# Reading a minibinder's interface with YjcF

The starting design is a 63-residue minibinder that rests its first and third helices against YjcF, a putative N-acetyltransferase from Pseudomonadota.

Target sequence: MSAPFTVSLVCWHDGEPLLRAIREAVFIREQNVPAELEWDGKDDACRHALALSLNGDAIGCGRMQPNGHIGRVAVLPQWRKQKVGTAIIEALLDEARSRGYKQVDVDAQIHAIPFYQNFGFVEHGKEFLDAGMPHKKMKLKLLPR

Starting binder: QNSRYDDPEYLLSALLEWMRRQGYSEEEVRELERKLREKAESDEELKREIRRAVIEDFDFFSR

Predicted complex (target, then binder):
């Protein structure tokens, strides 16, 4: 047990209070995303990664839609620099593989492209704005079993 | 790979602009840039240092 946190997959119903708290803190308050853009009505249908400290505090999250779109990846400021975001992506990729997904995708902020490249994601399409920040679509083909 | 997303200058500019938007001071932004460039003697090394910083120093998020 080398990591001071764990990551697990939860459904929206089980994780909603904790997932909401993380996303409100990071996207709405820190990044100034309008609430109506953050809460898009898709969470019930998604698989959610929830990162918890060993004390049970919620520290990070991620979301995977049924079509393999990964987003809403967030880590609370005091837990950054500890590879929580990496663990979240790994957990979502493991879940996607176990469910037989052939591909996943992300909308990456430009500065984060190297992080996703390290997992094997490849950029495609044109740049676009989301909440005022430039983004790039990236996809990862998952190996057949 | 000759895409702009393999160009460390483009990626670094995006990281520094992201830092400014998050409220980092200009001193913090300049210090990170200096630190990353000190460690790198090539474009490939600079890209590697940018990736390390994103993963280890900032632990990004994605909407």
């Amino acid at each position: 047990m080398s990591a001071p946190f764990t990551v697990s997959l939860v459904c929206w119903h089980d994780g909603e209070p904790l997932l909401r708290a993380i996303r409100e803190a990071v996207f709405i308050r820190e990044q100034n995303v309008p609430a109506e853009l953050e809460w898009d009505g898709k969470d019930d249908a998604c698989r959610h990664a929830l990162a918890l400290s060993l004390n049970g505090d919620a520290i990070g999250c991620g979301r995977m839609q049924p079509n393999g779109h990964i987003g809403r990846v967030a880590v609370l400021p005091q837990w950054r620099k500890q590879k929580v975001g990496t663990a979240i992506i790994e957990a979502l990729l493991d879940e996607a593989r176990s469910r037989g997904y052939k591909q996943v995708d992300v909308d990456a902020q430009i500065h984060a492209i190297p992080f996703y490249q390290n997992f094997g994601f490849v950029e495609h399409g044109k740049e676009f704005l989301d909440a005022g920040m430039p983004h790039k679509k990236m996809k990862l083909k998952l190996l057949p079993r | 790979q000759n895409s702009r997303y393999d160009d460390p200058e483009y990626l670094l500019s995006a990281l520094l602009e992201w830092m400014r938007r998050q409220g980092y001071s200009e001193e913090e932004v300049r210090e990170l840039e200096r630190k990353l460039r000190e460690k790198a003697e090539s474009d490939e090394e600079l890209k590697r240092e940018i990736r390390r910083a994103v993963i280890e120093d900032f632990d990004f998020f994605s909407r």

Both helices meet the target helix running from I110 to N118. The binder's N-terminal loop lies beside target E123 and E127, while its C-terminal tail, positions 59 to 63, reaches target R72, V73 and R80.

Every structure and shift in binding here is computed, not measured. Each mutant is built from, and compared with, the running best, initially the starting design.

## The terminal loops and the first helix

Problem: What does R to K at position 63 do?

Solution: Predicted binding is about the same, so R stays. Arginine forms salt bridges with target E38 and D130 and backbone hydrogen bonds with R72. Lysine retains only the D130 bridge and contact with target V33, and the contacts don't explain why that costs so little.

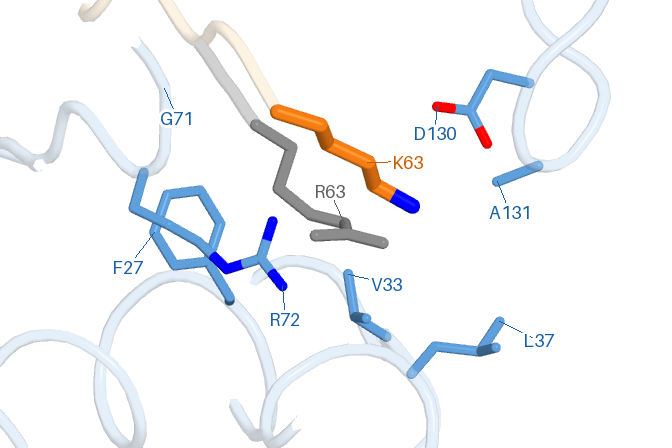
R to K at position 63 near target F27, V33, R72 and D130, with the old side chain gray, the new orange and target residues blue. Only one of the repeated predictions is pictured each time, with dashes for its possible hydrogen bonds; some don't hold up in repeat predictions, and the text doesn't count them.

Problem: What follows from R to F at position 4 with L to D at position 15?

Solution: This is a far poorer predicted binder, with no reliable placement on the target. The changes remove a salt bridge to target E127 and put a charge where leucine touched target H111. Burying charge is costly, but either change could be responsible.

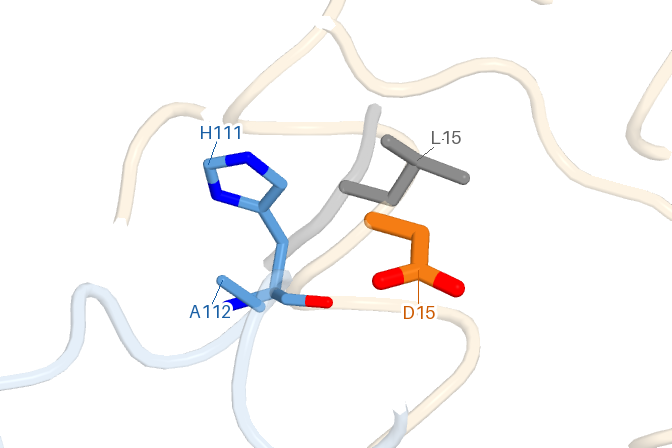
L to D at position 15, overlaid on the earlier pose beside target H111 and A112.

Problem: How about Y to H at position 5 with K to L at position 47?

Solution: The pair makes a poorer predicted binder. Histidine keeps most of tyrosine's neighbours and still hydrogen-bonds to target E127, while leucine makes no lasting contact. Both positions lose hydrogen bonds to target Q117, which may matter even though binder R51 picks one up.

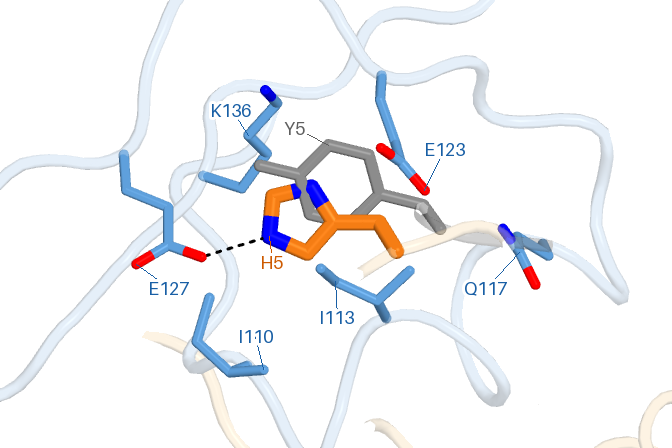
Y to H at position 5 among target I113, Q117, E123, E127 and K136.

Problem: Does L to I at position 11 matter?

Solution: It gives a better predicted binder and becomes the running best. Both side chains rest against target P114. Isoleucine branches nearer the backbone and may adjust how the helix sits, since binder S3, D6 and W18 gain contacts with target E123, Q117 and M133, respectively.

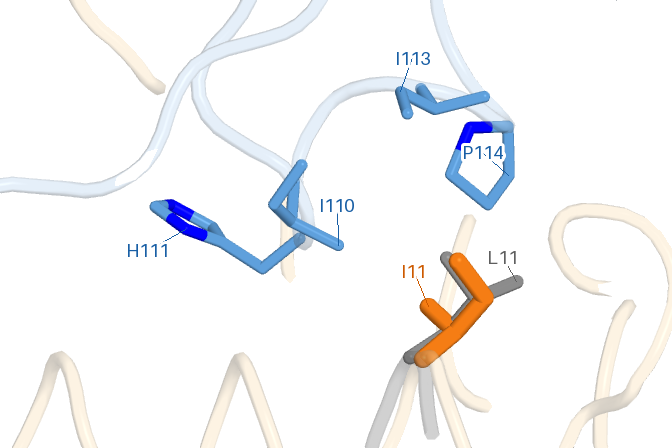
L to I at position 11 beside target I110, H111 and P114.

Problem: What comes of I to W at position 11 with R to Y at position 63?

Solution: The mutant is a poorer predicted binder. Tryptophan spreads from target P114 to Q117, and binder K47 loses its hold on both, suggesting crowding. Tyrosine keeps the backbone bonds to target R72 but gives up the salt bridges to E38 and D130. The two effects cannot be separated.

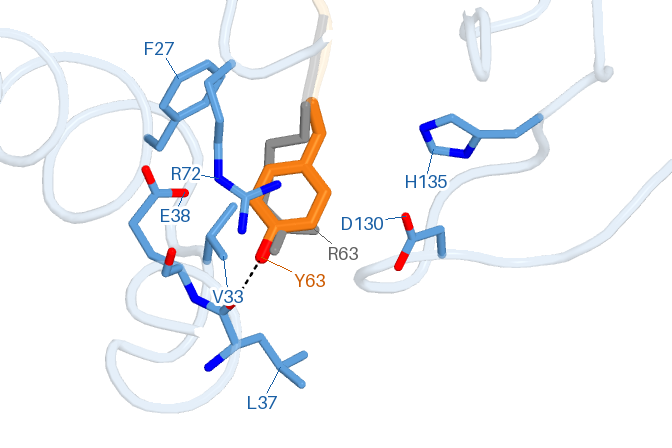
R to Y at position 63 among target L37, E38, R72 and D130.

Problem: And R to K at position 4?

Solution: It is an equivalent predicted binder, and R remains. Either residue forms a salt bridge with target E127, so positive charge probably matters more than shape here.

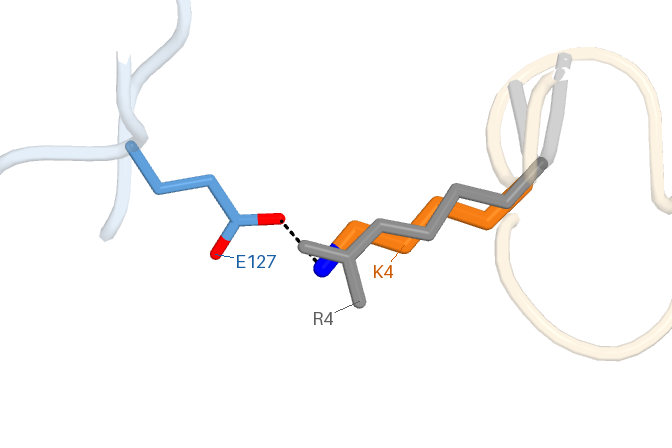
R to K at position 4 beside target E127.

## The tail and the neighbouring helices

Problem: What happens with R to F at position 21 and S to E at position 62?

Solution: The result is a better predicted binder, and both changes carry forward. Phenylalanine stays against target M133 but drops arginine's hydrogen bond to the G132 backbone. Glutamate preserves backbone pairing with target R72 and V73, trades a hydrogen bond to the D107 backbone for one to that of Q109, and touches A108 and Y116. Its longer reach may help, though neither change is tested alone.

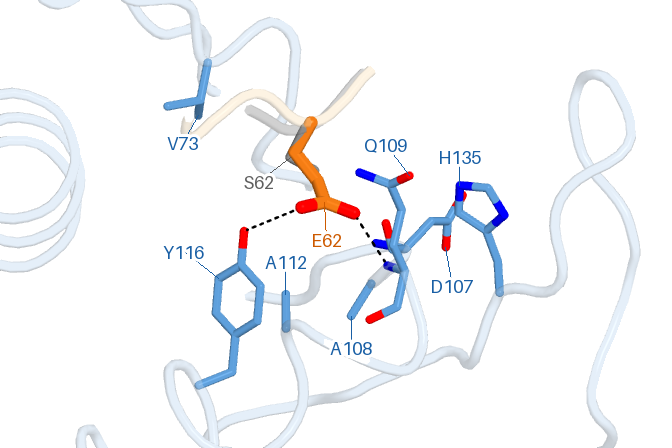
S to E at position 62 among target D107, A108, Q109 and Y116.

Problem: How does E to Y at position 56 fare?

Solution: It yields a poorer predicted binder. Tyrosine still touches target K83, but a hydrogen bond replaces glutamate's salt bridge. Losing that charge pairing is the likely cost.

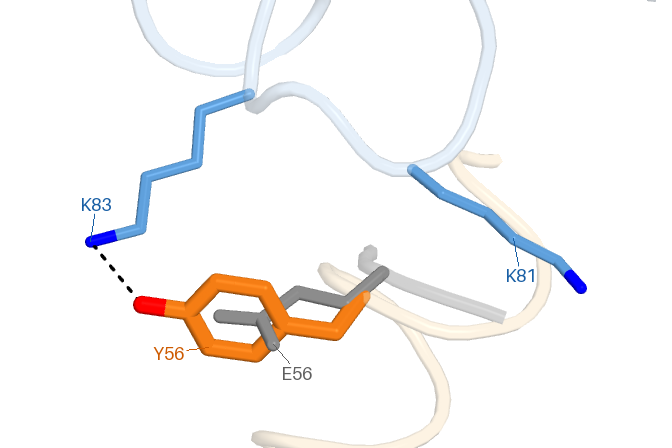
E to Y at position 56 near target K81 and K83.

Problem: What about I to W at position 55 with E to D at position 62?

Solution: Together they make a poorer predicted binder. Tryptophan keeps contact with target F115 but leaves K83 for N118. The shorter aspartate still bonds to target Q109, yet loses contact with D107 and A108 and backbone pairing with R72. Extra bulk, reduced reach or both could be at fault.

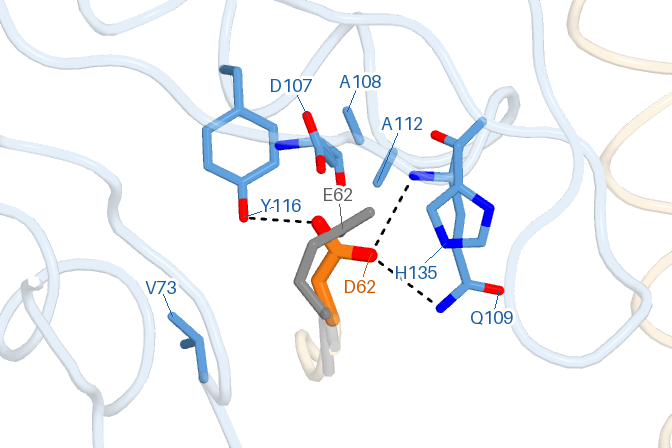
E to D at position 62 among target V73, A108, Q109 and Y116.

Problem: What is the effect of F to Q at position 61?

Solution: A better predicted binder emerges and takes over as the running best. The ring lay against target V26, F27 and Q31, whereas glutamine sits by A74 and hydrogen-bonds to R80. Binder D59 and F60 also gain contacts, so a polar side chain may let the whole tail settle more comfortably.

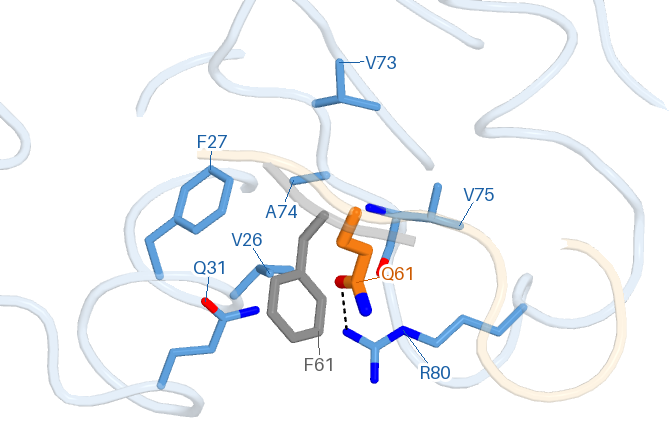
F to Q at position 61 with target V26, F27, A74 and R80.

## Along the third helix

Problem: Where does I to G at position 50 lead?

Solution: It leads to a far poorer predicted binder. Isoleucine only grazes target H111, and glycine has no stable contact, so little is lost directly. Glycine probably loosens the helix or the binder's core, which would fit the contacts lost by binder K47, E56 and Q61.

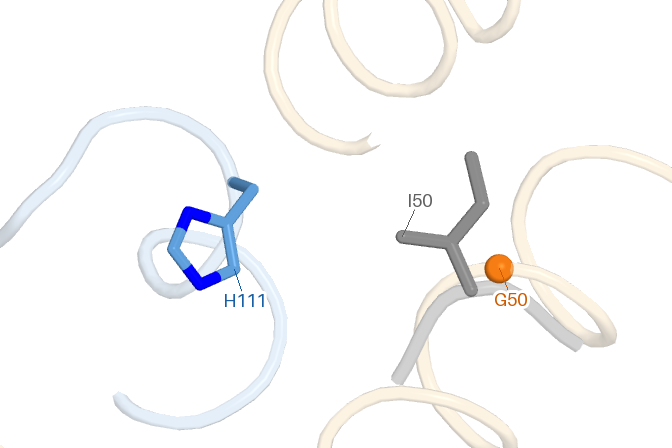
I to G at position 50 near target H111.

Problem: Does R to Q at position 51 make a difference?

Solution: The mutant is a comparable predicted binder and is not kept. Glutamine loses contact with target N118 but still lies against P114 and F115, suggesting that arginine's charge is dispensable.

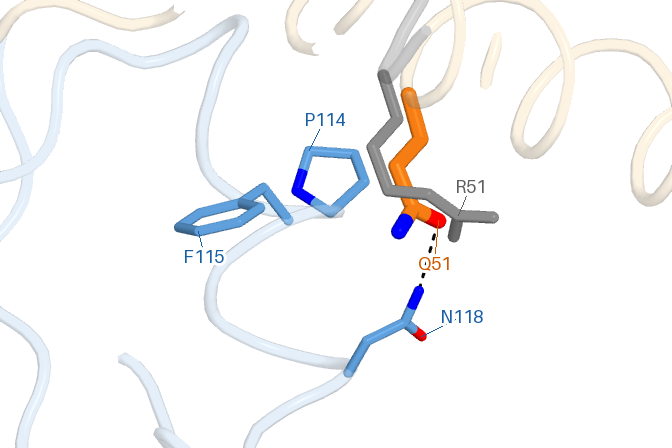
R to Q at position 51 beside target P114, F115 and N118.

## Both ends of the interface

Problem: What do S to G at position 3 and F to D at position 60 bring?

Solution: They produce a poorer predicted binder. Glycine loses serine's hydrogen bond to target E123. Aspartate abandons the hydrophobic pocket of target I89, F115 and Y116 for V75 and a salt bridge with R80. Vacating that pocket plausibly outweighs the new bridge, although position 3 may contribute.

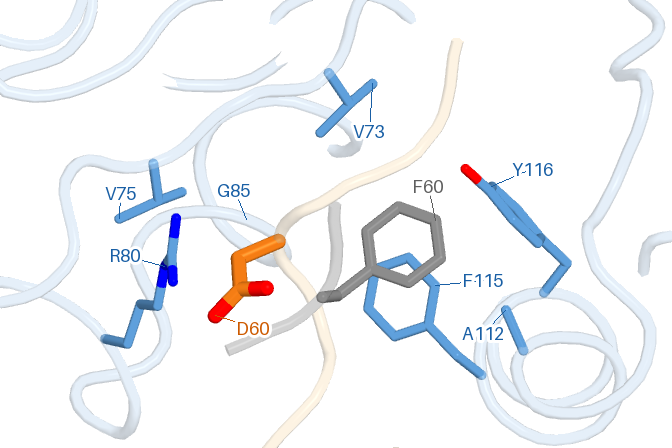
F to D at position 60 with target V75, R80, F115 and Y116.

Problem: How do R to F at position 4 and E to R at position 62 combine?

Solution: The combination is a far poorer predicted binder, with no dependable pose to inspect. It removes the salt bridge to target E127 and reverses the charge of a side chain that hydrogen-bonded to target Q109 and Y116. Either could hurt.

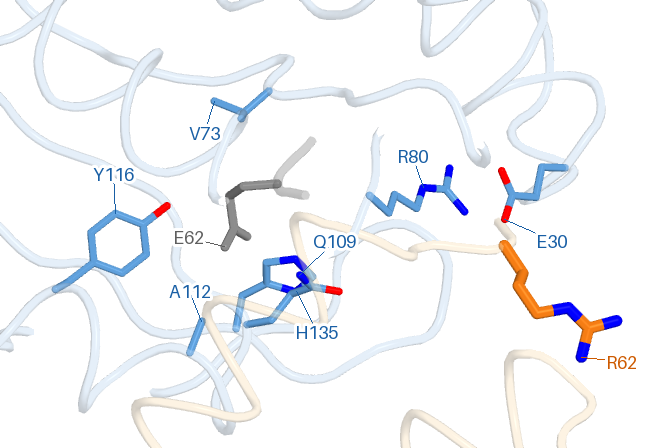
E to R at position 62, overlaid on the earlier pose near target V73, Q109 and Y116.

Problem: What results from I to E at position 55 with F to L at position 60?

Solution: This mutant is a better predicted binder, and both changes are kept. Glutamate retains isoleucine's contacts with target K83 and F115, adding a salt bridge to K83 and a hydrogen bond to T86, while binder E56 gives up its own bridge. Leucine keeps the ring's partners, target I89, F115 and Y116, and also meets V73 and G85. Both plausibly contribute.

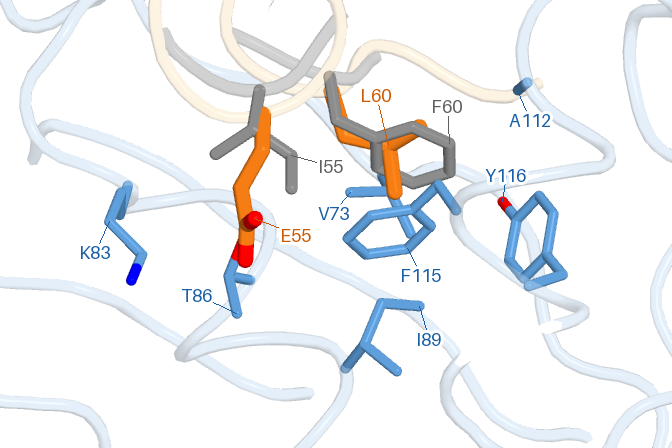
F to L at position 60 and I to E at position 55 among target K83, T86, I89 and F115.

Problem: What of Y to F at position 5 with L to F at position 60?

Solution: The outcome is a far poorer predicted binder. Position 5 keeps its neighbours but, without the hydroxyl, loses its hydrogen bond to target E127. Phenylalanine at 60 retains all of leucine's contacts, though binder D59 and Q61 slip off target V84 and R80. These modest differences don't fully explain so large a drop.

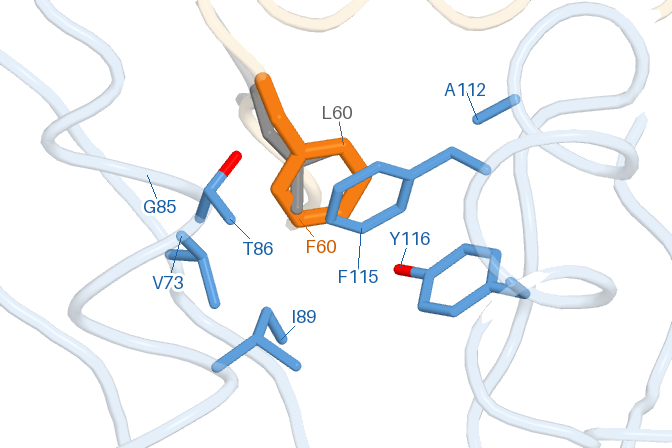
L to F at position 60 among target V73, I89, F115 and Y116.

Problem: Do E to D at position 17 and F to R at position 58 alter anything?

Solution: They make a far poorer predicted binder. Position 17 has no persistent target contact, and 58 merely brushes target R80, before and after. The harm may be indirect, through the tail's shape: binder D59 loses hydrogen bonds to the backbone of target K81 and K83.

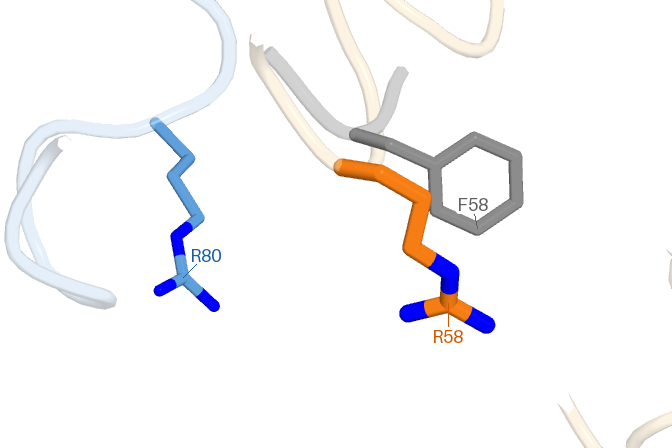
F to R at position 58 near target R80.

Problem: How does R to Y at position 4 fare alongside D to S at position 6?

Solution: This is a poorer predicted binder. Neither new residue holds a target contact. Aspartate only skimmed target Q117, so losing arginine's salt bridge to target E127 seems the likelier cause.

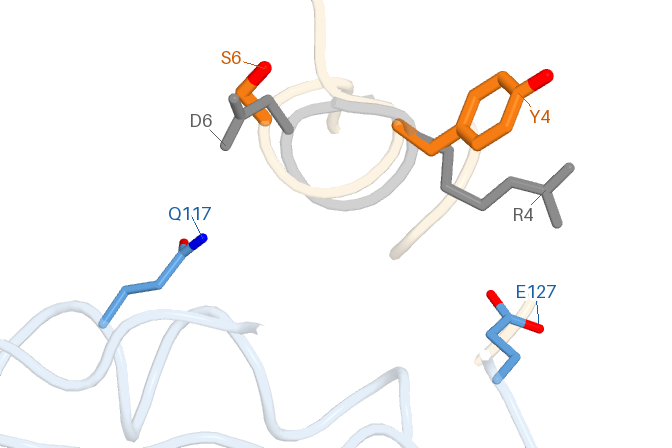
R to Y at position 4 and D to S at position 6 near target Q117 and E127.

Problem: What does E to R at position 62 do alone?

Solution: By itself it gives a far poorer predicted binder. Backbone pairing with target R72 and V73 disappears, along with hydrogen bonds to Q109 and Y116, leaving a glancing contact with target E30. The long, positive side chain apparently cannot occupy glutamate's site.

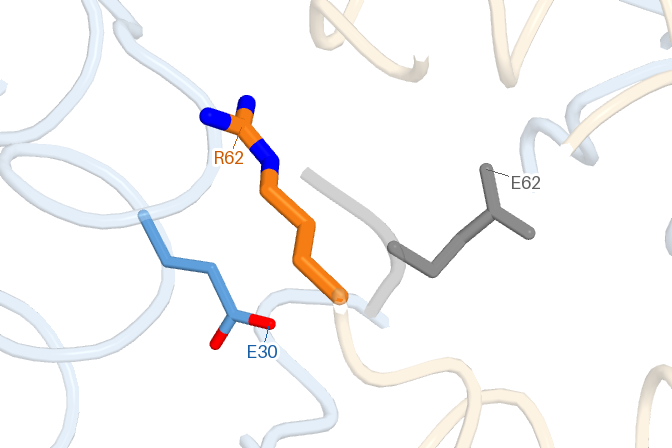
E to R at position 62 near target E30, with the old binder overlaid on the new pose.

## The whole interface

The best design overall is a far better predicted binder than the start. It carries L to I at position 11, R to F at position 21, I to E at position 55, F to L at position 60, F to Q at position 61 and S to E at position 62.

Final binder: QNSRYDDPEYILSALLEWMRFQGYSEEEVRELERKLREKAESDEELKREIRRAVEEDFDLQER

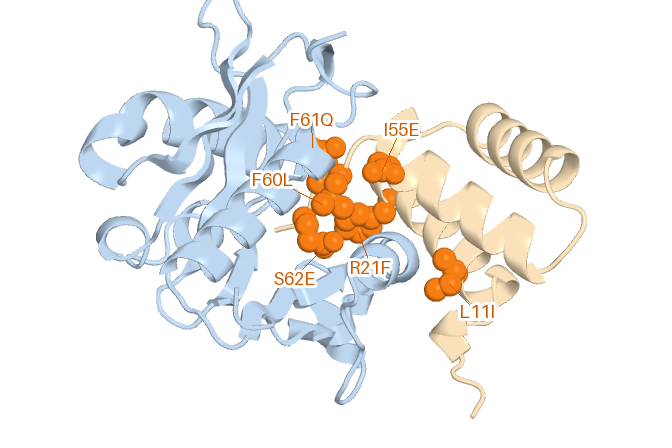
The final complex, with the target pale blue, the binder pale orange and side chains that differ from the start as orange spheres.

The predictions favor a closely fitted tail. Binder D59 bonds to the target backbone around K81 to G85, and a hydrophobic residue at 60, leucine in the best design, fills the pocket of target I89, F115 and Y116. Polar Q61 lies by target R80, binder E62 reaches target Q109 and Y116, and a positive residue at 63 meets target D130.

Along the helices, they favor isoleucine at 11 against target P114 and an acid at 55 or 56 beside target K83. The best design also keeps nonpolar residues around target H111 and M133. At the N-terminal end, the favored partners for target E127 are a positive residue at 4 and tyrosine at 5.

The predictions argue most clearly against arginine at 62 and glycine at 50. Paired changes also cast doubt on aspartate at 15, 60 or 62, tryptophan at 11 or 55, aromatics at 4 and arginine at 58. Even residues that scarcely meet the target deserve care, since they may hold the contacting ones in place.